The starting design is an 80-residue minibinder directed at an HTH LytTR-type domain-containing protein from Enterobacterales.

Target sequence, possibly a single domain: MAESGFISLELSRSQAPVTISKTAILFAEADNDTPESTHLHCVGGITHTVNGVFNDIAELLPRFIKTHRRDNGQPAVAIHDWNVSYIEKGNDASAVVYFTESGSSITVRESYEDIIAKFHAL

Starting binder: QFELPAKKRLTLKQVKEAMAIKYGNDFPVKDMLAILSGFAEGEAESEDDDGAEFTVDFVALKENNPPLFRSFEYWLKKNQ

The predicted pose of the binder on its target:
Amino acid sequence: MAESGFISLELSRSQAPVTISKTAILFAEADNDTPESTHLHCVGGITHTVNGVFNDIAELLPRFIKTHRRDNGQPAVAIHDWNVSYIEKGNDASAVVYFTESGSSITVRESYEDIIAKFHAL
Amino acid sequence: QFELPAKKRLTLKQVKEAMAIKYGNDFPVKDMLAILSGFAEGEAESEDDDGAEFTVDFVALKENNPPLFRSFEYWLKKNQ
């Protein structure tokens, strides 16, 4: 099934249109401060904050792995598996997801065993 | 014209919907209830007791967990 590798959204601050490559997204994250916005953390240290509640944005990203960060107030995240390099077991039922982009990682509020099961089920 | 009361009685179903704005649709209900216990009075007999009622303290929530407060505020505006 062919599916566009791009999504077209609006930047929350400017309301300007933006078209983002899905492969550029490391992970999407619910915006703690603005419920109707979502952060798209992209390669190159670039973060786009776009209009859309997290659940609506996640529906545009169906193959992304859904879980939660352990830190930052435990927001929902959706992780693009293509940008994950490796995953390590963390402390207290957590795991650290390392991205192919050097120096980038997030700690997820999900055990190593549970998160790797999600990645293997893709 | 929309004014939030200091406290409001919400069902567990409503609480789940409001918290899902921040936590998504797949956040464990047990963990939702643990977070909620600092800001609400009420109890559910099980995680599926969607009719259970909680009195949510929005003053305390706004003061001590502003991101979660914003999720409840957004939900209430959309559902009133």

The binder sits with the end of helix 1 against the target, its K22 and Y23 making backbone hydrogen bonds to target A76 and H68. In the following loop, N25 hydrogen-bonds to target N55, and F27 rests on target H68 and R109. Binder D31, in helix 2, forms a salt bridge with that arginine, while helix 4 lays P67, R70 and Y74 along the target loop from N32 to E36.

All structures and outcomes here are computed, so every verdict on binding is a prediction rather than a measurement. Each round edits the current lead, the best design so far.

## Round 1: P67S

What does P67S do in helix 4? It leaves the ranking about the same. Serine touches target N32 as proline does, and binder K22 loses its hydrogen bond to N32 at no evident cost. The starting design remains the current lead.

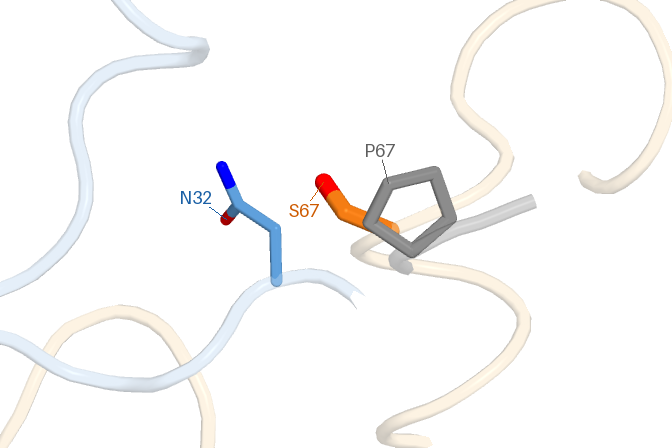
P67S beside target N32, with the old side chain gray, the new one orange and target residues blue. Throughout, dashed lines are the polar contacts of just the one model drawn; the text follows the consensus of the predictions, so the two can differ.

## Round 2: R70W

How does R70W, also in helix 4, fare? Predicted binding is essentially unchanged, and the edit is dropped. Tryptophan gives up a hydrogen bond to the backbone of target D33 but still covers D33 and P35, suggesting that packing can suffice here.

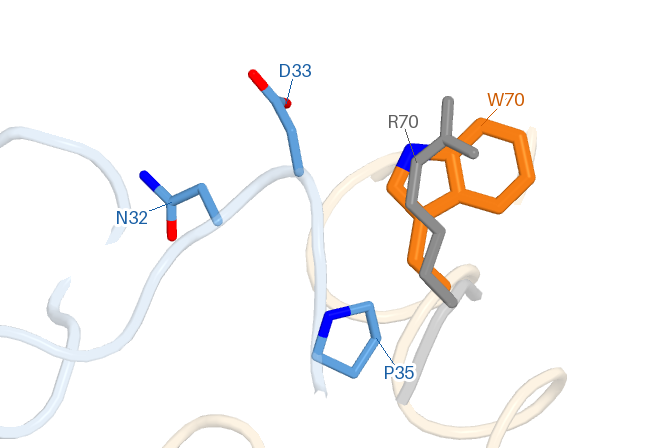
R70W with target N32, D33 and P35.

## Round 3: F27M

What follows from F27M, in the loop after helix 1? The variant ranks far better and becomes the current lead. Methionine keeps contact with target H68 but leaves R109. Elsewhere, binder D26 gains contact with target K66, and binder A20 loses its backbone bond to target N55. A flexible side chain may let the loop settle better than a rigid ring does.

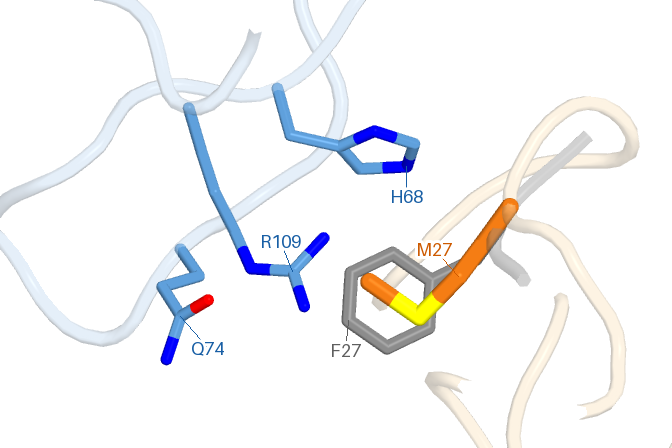
F27M with target H68, Q74 and R109.

## Round 4: D31Y

What is the effect of D31Y in helix 2? It is predicted to impair binding severely and is discarded. Aspartate lies against target R109 and pairs with its positive charge, whereas tyrosine finds no lasting partner. The lost salt bridge is the likely cause.

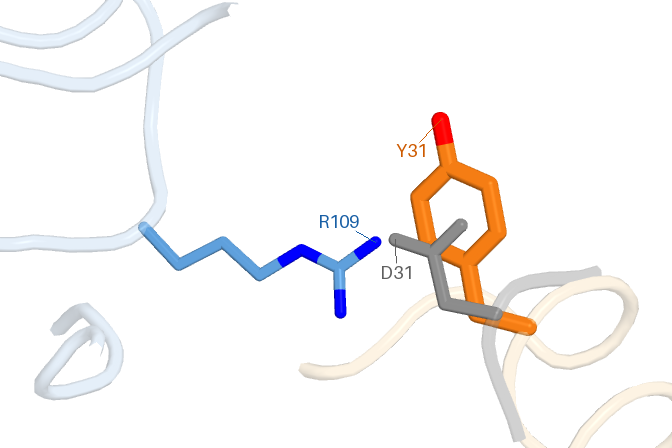
Binder edit D31Y beside target R109.

## Round 5: K22Y/Y23Q

Where does K22Y/Y23Q, in helix 1, rank? Far worse than the current lead, which stays. The original pair hydrogen-bonds to target N32, G73, A76 and H68, with the tyrosine also lying against H68 and Q74. The variant cannot be placed reliably on the target, and neither edit can be blamed alone.

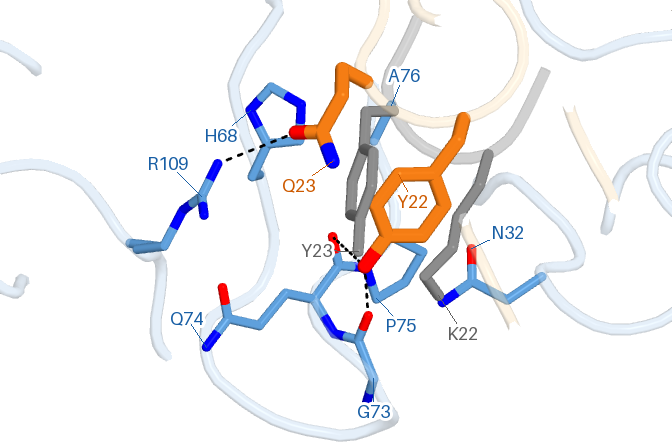
K22Y/Y23Q with target residues including N32, H68, G73, Q74 and A76.

## Round 6: S46D

Does the loop edit S46D shift the prediction? Not appreciably, so it is left out. Neither serine nor aspartate makes sustained contact with the target, which probably leaves the added charge little to act on.

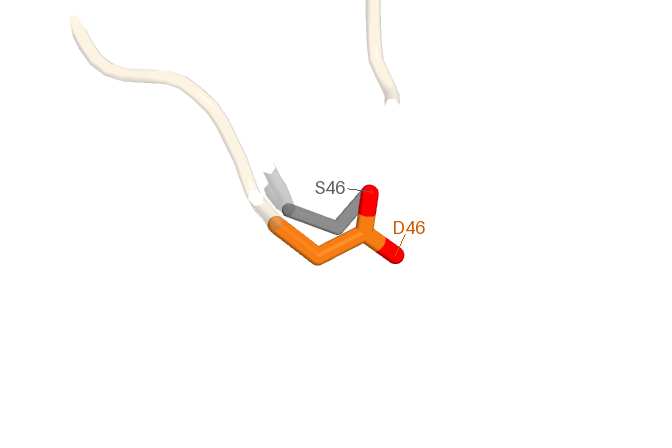
S46D, with no target residue near enough to show.

## Round 7: K22F

How does K22F perform? It outperforms the current lead in silico and replaces it. Lysine's hydrogen bonds to target N32 and G73 give way to a ring nestled against target A30, N32, G73, Q74 and P75. The backbone bond to target A76 survives, and binder A20 regains its bond to target N55. Broad packing appears to suit this site better than a charged tip.

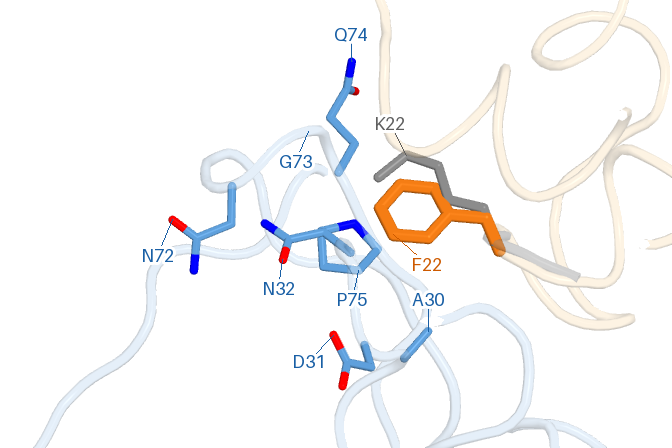
K22F among target A30 to N32 and N72 to P75.

## Round 8: Y23A/R70M

What happens with Y23A/R70M, spanning helices 1 and 4? The pair ranks far worse and is rejected. Alanine removes the ring lying against target H68 and Q74, and methionine cannot form the salt bridge that R70 now makes with target D33. Either loss could matter, but the variant's placement is too uncertain to read new contacts.

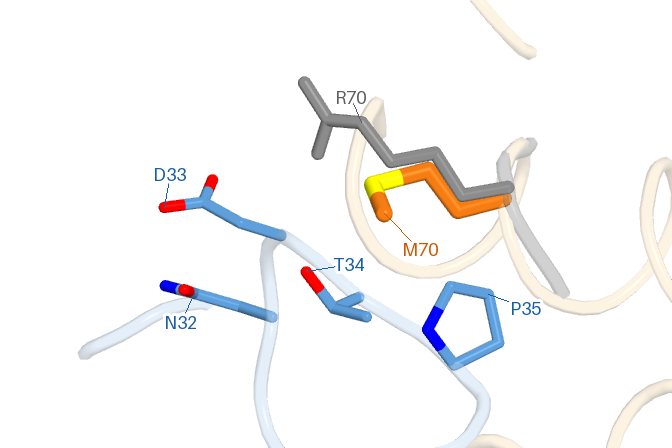
R70M, overlaid on the earlier design's pose, with target N32, D33, T34 and P35.

## Round 9: A44P

What comes of the loop edit A44P? It ranks about level with the current lead and is not kept. Proline restricts the backbone, but neither residue engages the target steadily, which may explain the indifference.

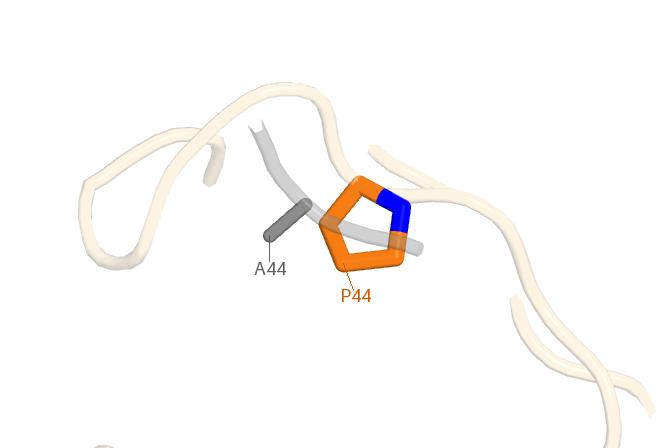
A44P, with no target residue close enough to draw.

## Round 10: F22H/M27F

How does F22H/M27F compare? It underperforms heavily in silico, and both edits are dropped. The smaller, more polar histidine hydrogen-bonds to the backbone of target G73 but retains only P75 among phenylalanine's packing partners. Restoring F27 brings back contact with target R109, while binder D26 parts from target K66. Both edits plausibly contribute, since phenylalanine is also the poorer option at position 27 in round 3.

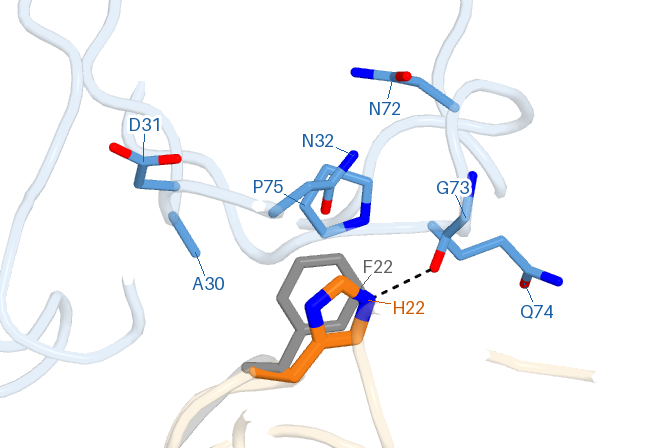
F22H with target residues including A30, N32, G73 and P75.

## Round 11: F22R/P67A

What is the result of F22R/P67A? It is predicted to impair binding, so the current lead stands. Arginine hydrogen-bonds to target N32 and the backbones of N72 and G73, but its packing shrinks to P75. Alanine preserves proline's contact with target N32. That points toward position 22, though the pair does not isolate it.

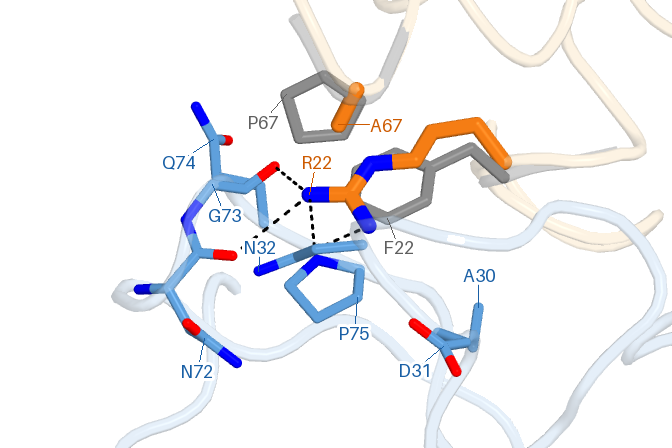
F22R/P67A among target A30 to N32 and N72 to P75.

## Round 12: F22W/W75Y

Where does F22W/W75Y land? It is predicted to improve binding, and both edits carry forward. Tryptophan spreads over target A30, D31, N32, G73 and P75, trading Q74 for D31, and adds a hydrogen bond to the G73 backbone. Binder position 75, in helix 4, has no consistent target contact before or after. W22 is the likelier source of the gain, but an indirect effect of Y75 remains possible.

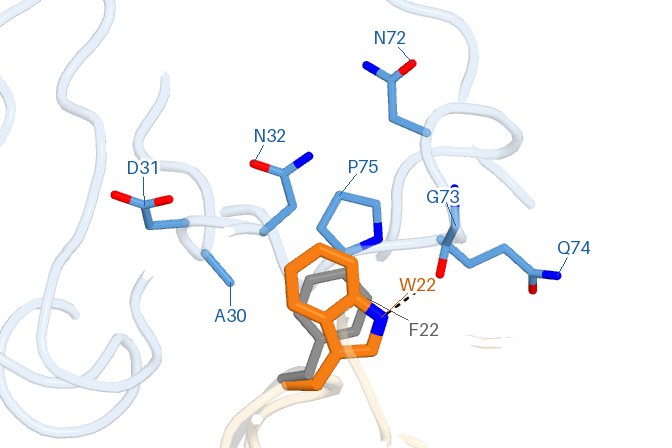
F22W with target residues including A30, D31, N32, G73 and P75.

## Round 13: W22S

What does W22S bring? A far worse ranking, so tryptophan stays. Serine retains only the backbone bond to target A76, and target N55 also loses its bond to binder A20 and its packing with binder N25. A large side chain here may both fill the site and steady its neighbors.

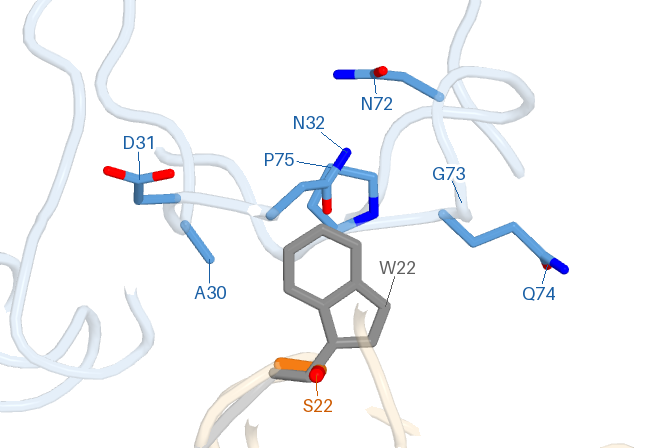
W22S among target A30 to N32 and N72 to P75.

## Round 14: M27T

How does the design respond to M27T? It underperforms by a wide margin in silico, and methionine is retained. Short, branched threonine may fail to reach target H68 as methionine does, but with no trustworthy model of the complex, contacts cannot confirm this.

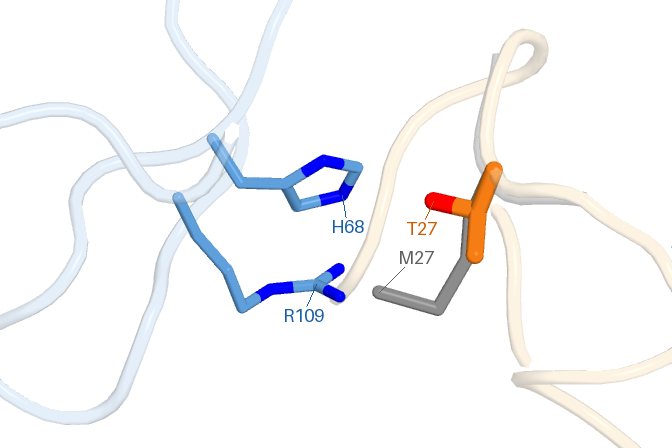
M27T with target H68 and R109.

## Round 15: N25H/P67W

What about N25H/P67W, in the first loop after helix 1 and in helix 4? It ranks far worse and is set aside. Histidine preserves asparagine's interactions with target N55. Tryptophan extends from target N32 to N72 and G73, hydrogen-bonding to the N72 backbone, yet binder R70 loses its salt bridge to target D33 and its contact with P35. The added bulk may displace helix 4, although N25H could share the blame.

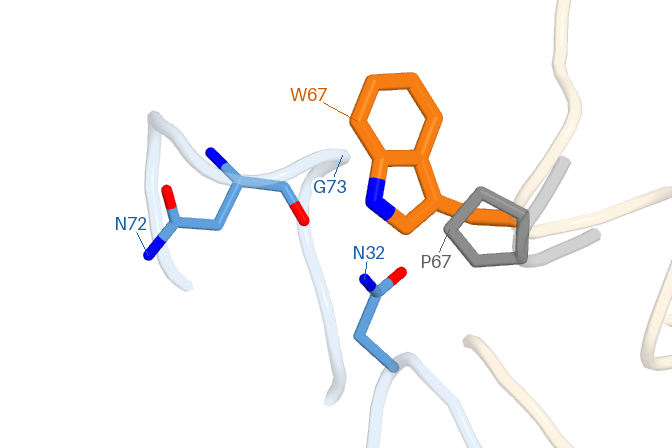
P67W with target N32, N72 and G73.

## Round 16: W22R

How does W22R fare alone? It ranks worse and is not adopted. As in round 11, arginine hydrogen-bonds to target N32, N72 and G73 and keeps the A76 backbone bond, but packs only against P75. The extra polar contacts seem not to repay the loss of the ring.

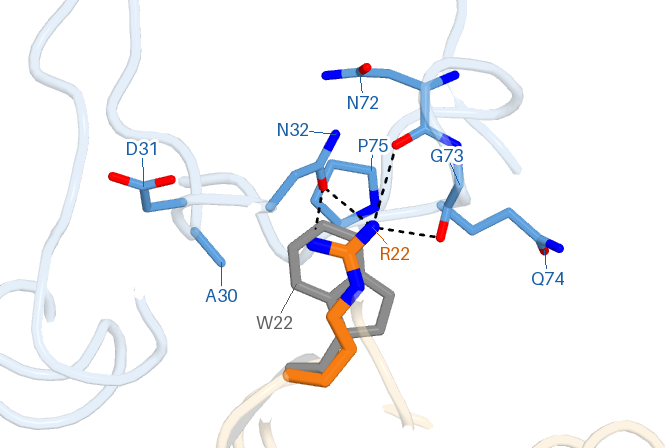
W22R with target residues including N32, N72, G73 and P75.

## Round 17: Y23I/D26G

What does Y23I/D26G do to the prediction? It is predicted to impair binding greatly, leaving the current lead in place. Isoleucine replaces the ring against target H68 and Q74, while glycine removes the side chain touching target K66 and may loosen the loop. No dependable binding arrangement emerges, and the two effects cannot be separated.

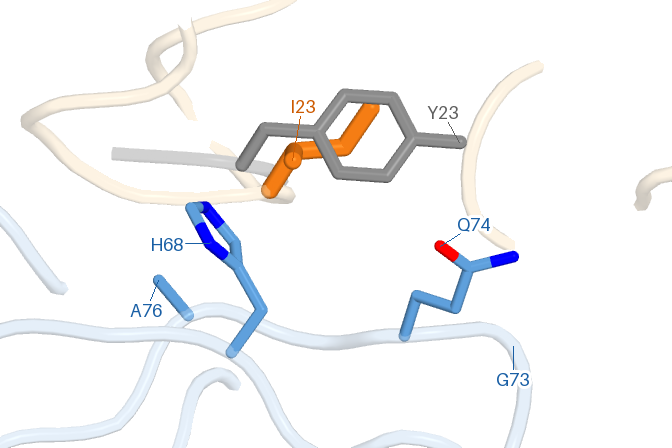
Y23I, overlaid on the earlier design's pose, with target H68, G73, Q74 and A76.

## The resulting design

The best design overall carries K22W/F27M/W75Y. It ranks far better than the start, and its interface is predicted with confidence.

Final binder: QFELPAKKRLTLKQVKEAMAIWYGNDMPVKDMLAILSGFAEGEAESEDDDGAEFTVDFVALKENNPPLFRSFEYYLKKNQ

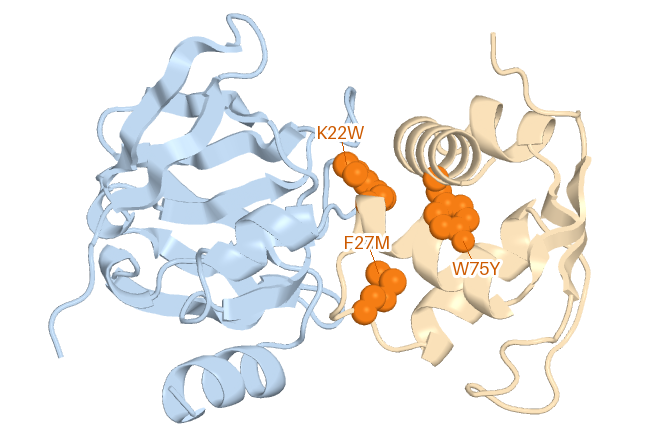
The final complex, with the target pale blue, the binder pale orange and side chains that differ from the start as orange spheres.

## What this target wants

The predictions favor a large aromatic residue at binder position 22, covering the target surface around A30, N32, G73 and P75. They prefer methionine at 27, against target H68, to phenylalanine or threonine, and favor aspartate at binder position 31, opposite target R109. Tyrosine at 23 looks worth keeping: every variant lacking it ranks far worse, although each carries a second edit.

Helix 4 tolerates serine at 67 or tryptophan at 70 in the starting design, and the edits at loop positions 44 and 46 make little difference. The predictions argue against small or charged side chains at 22 and against breaking the salt bridge to target R109. More tentatively, they discourage histidine at 22 and bulk at 67.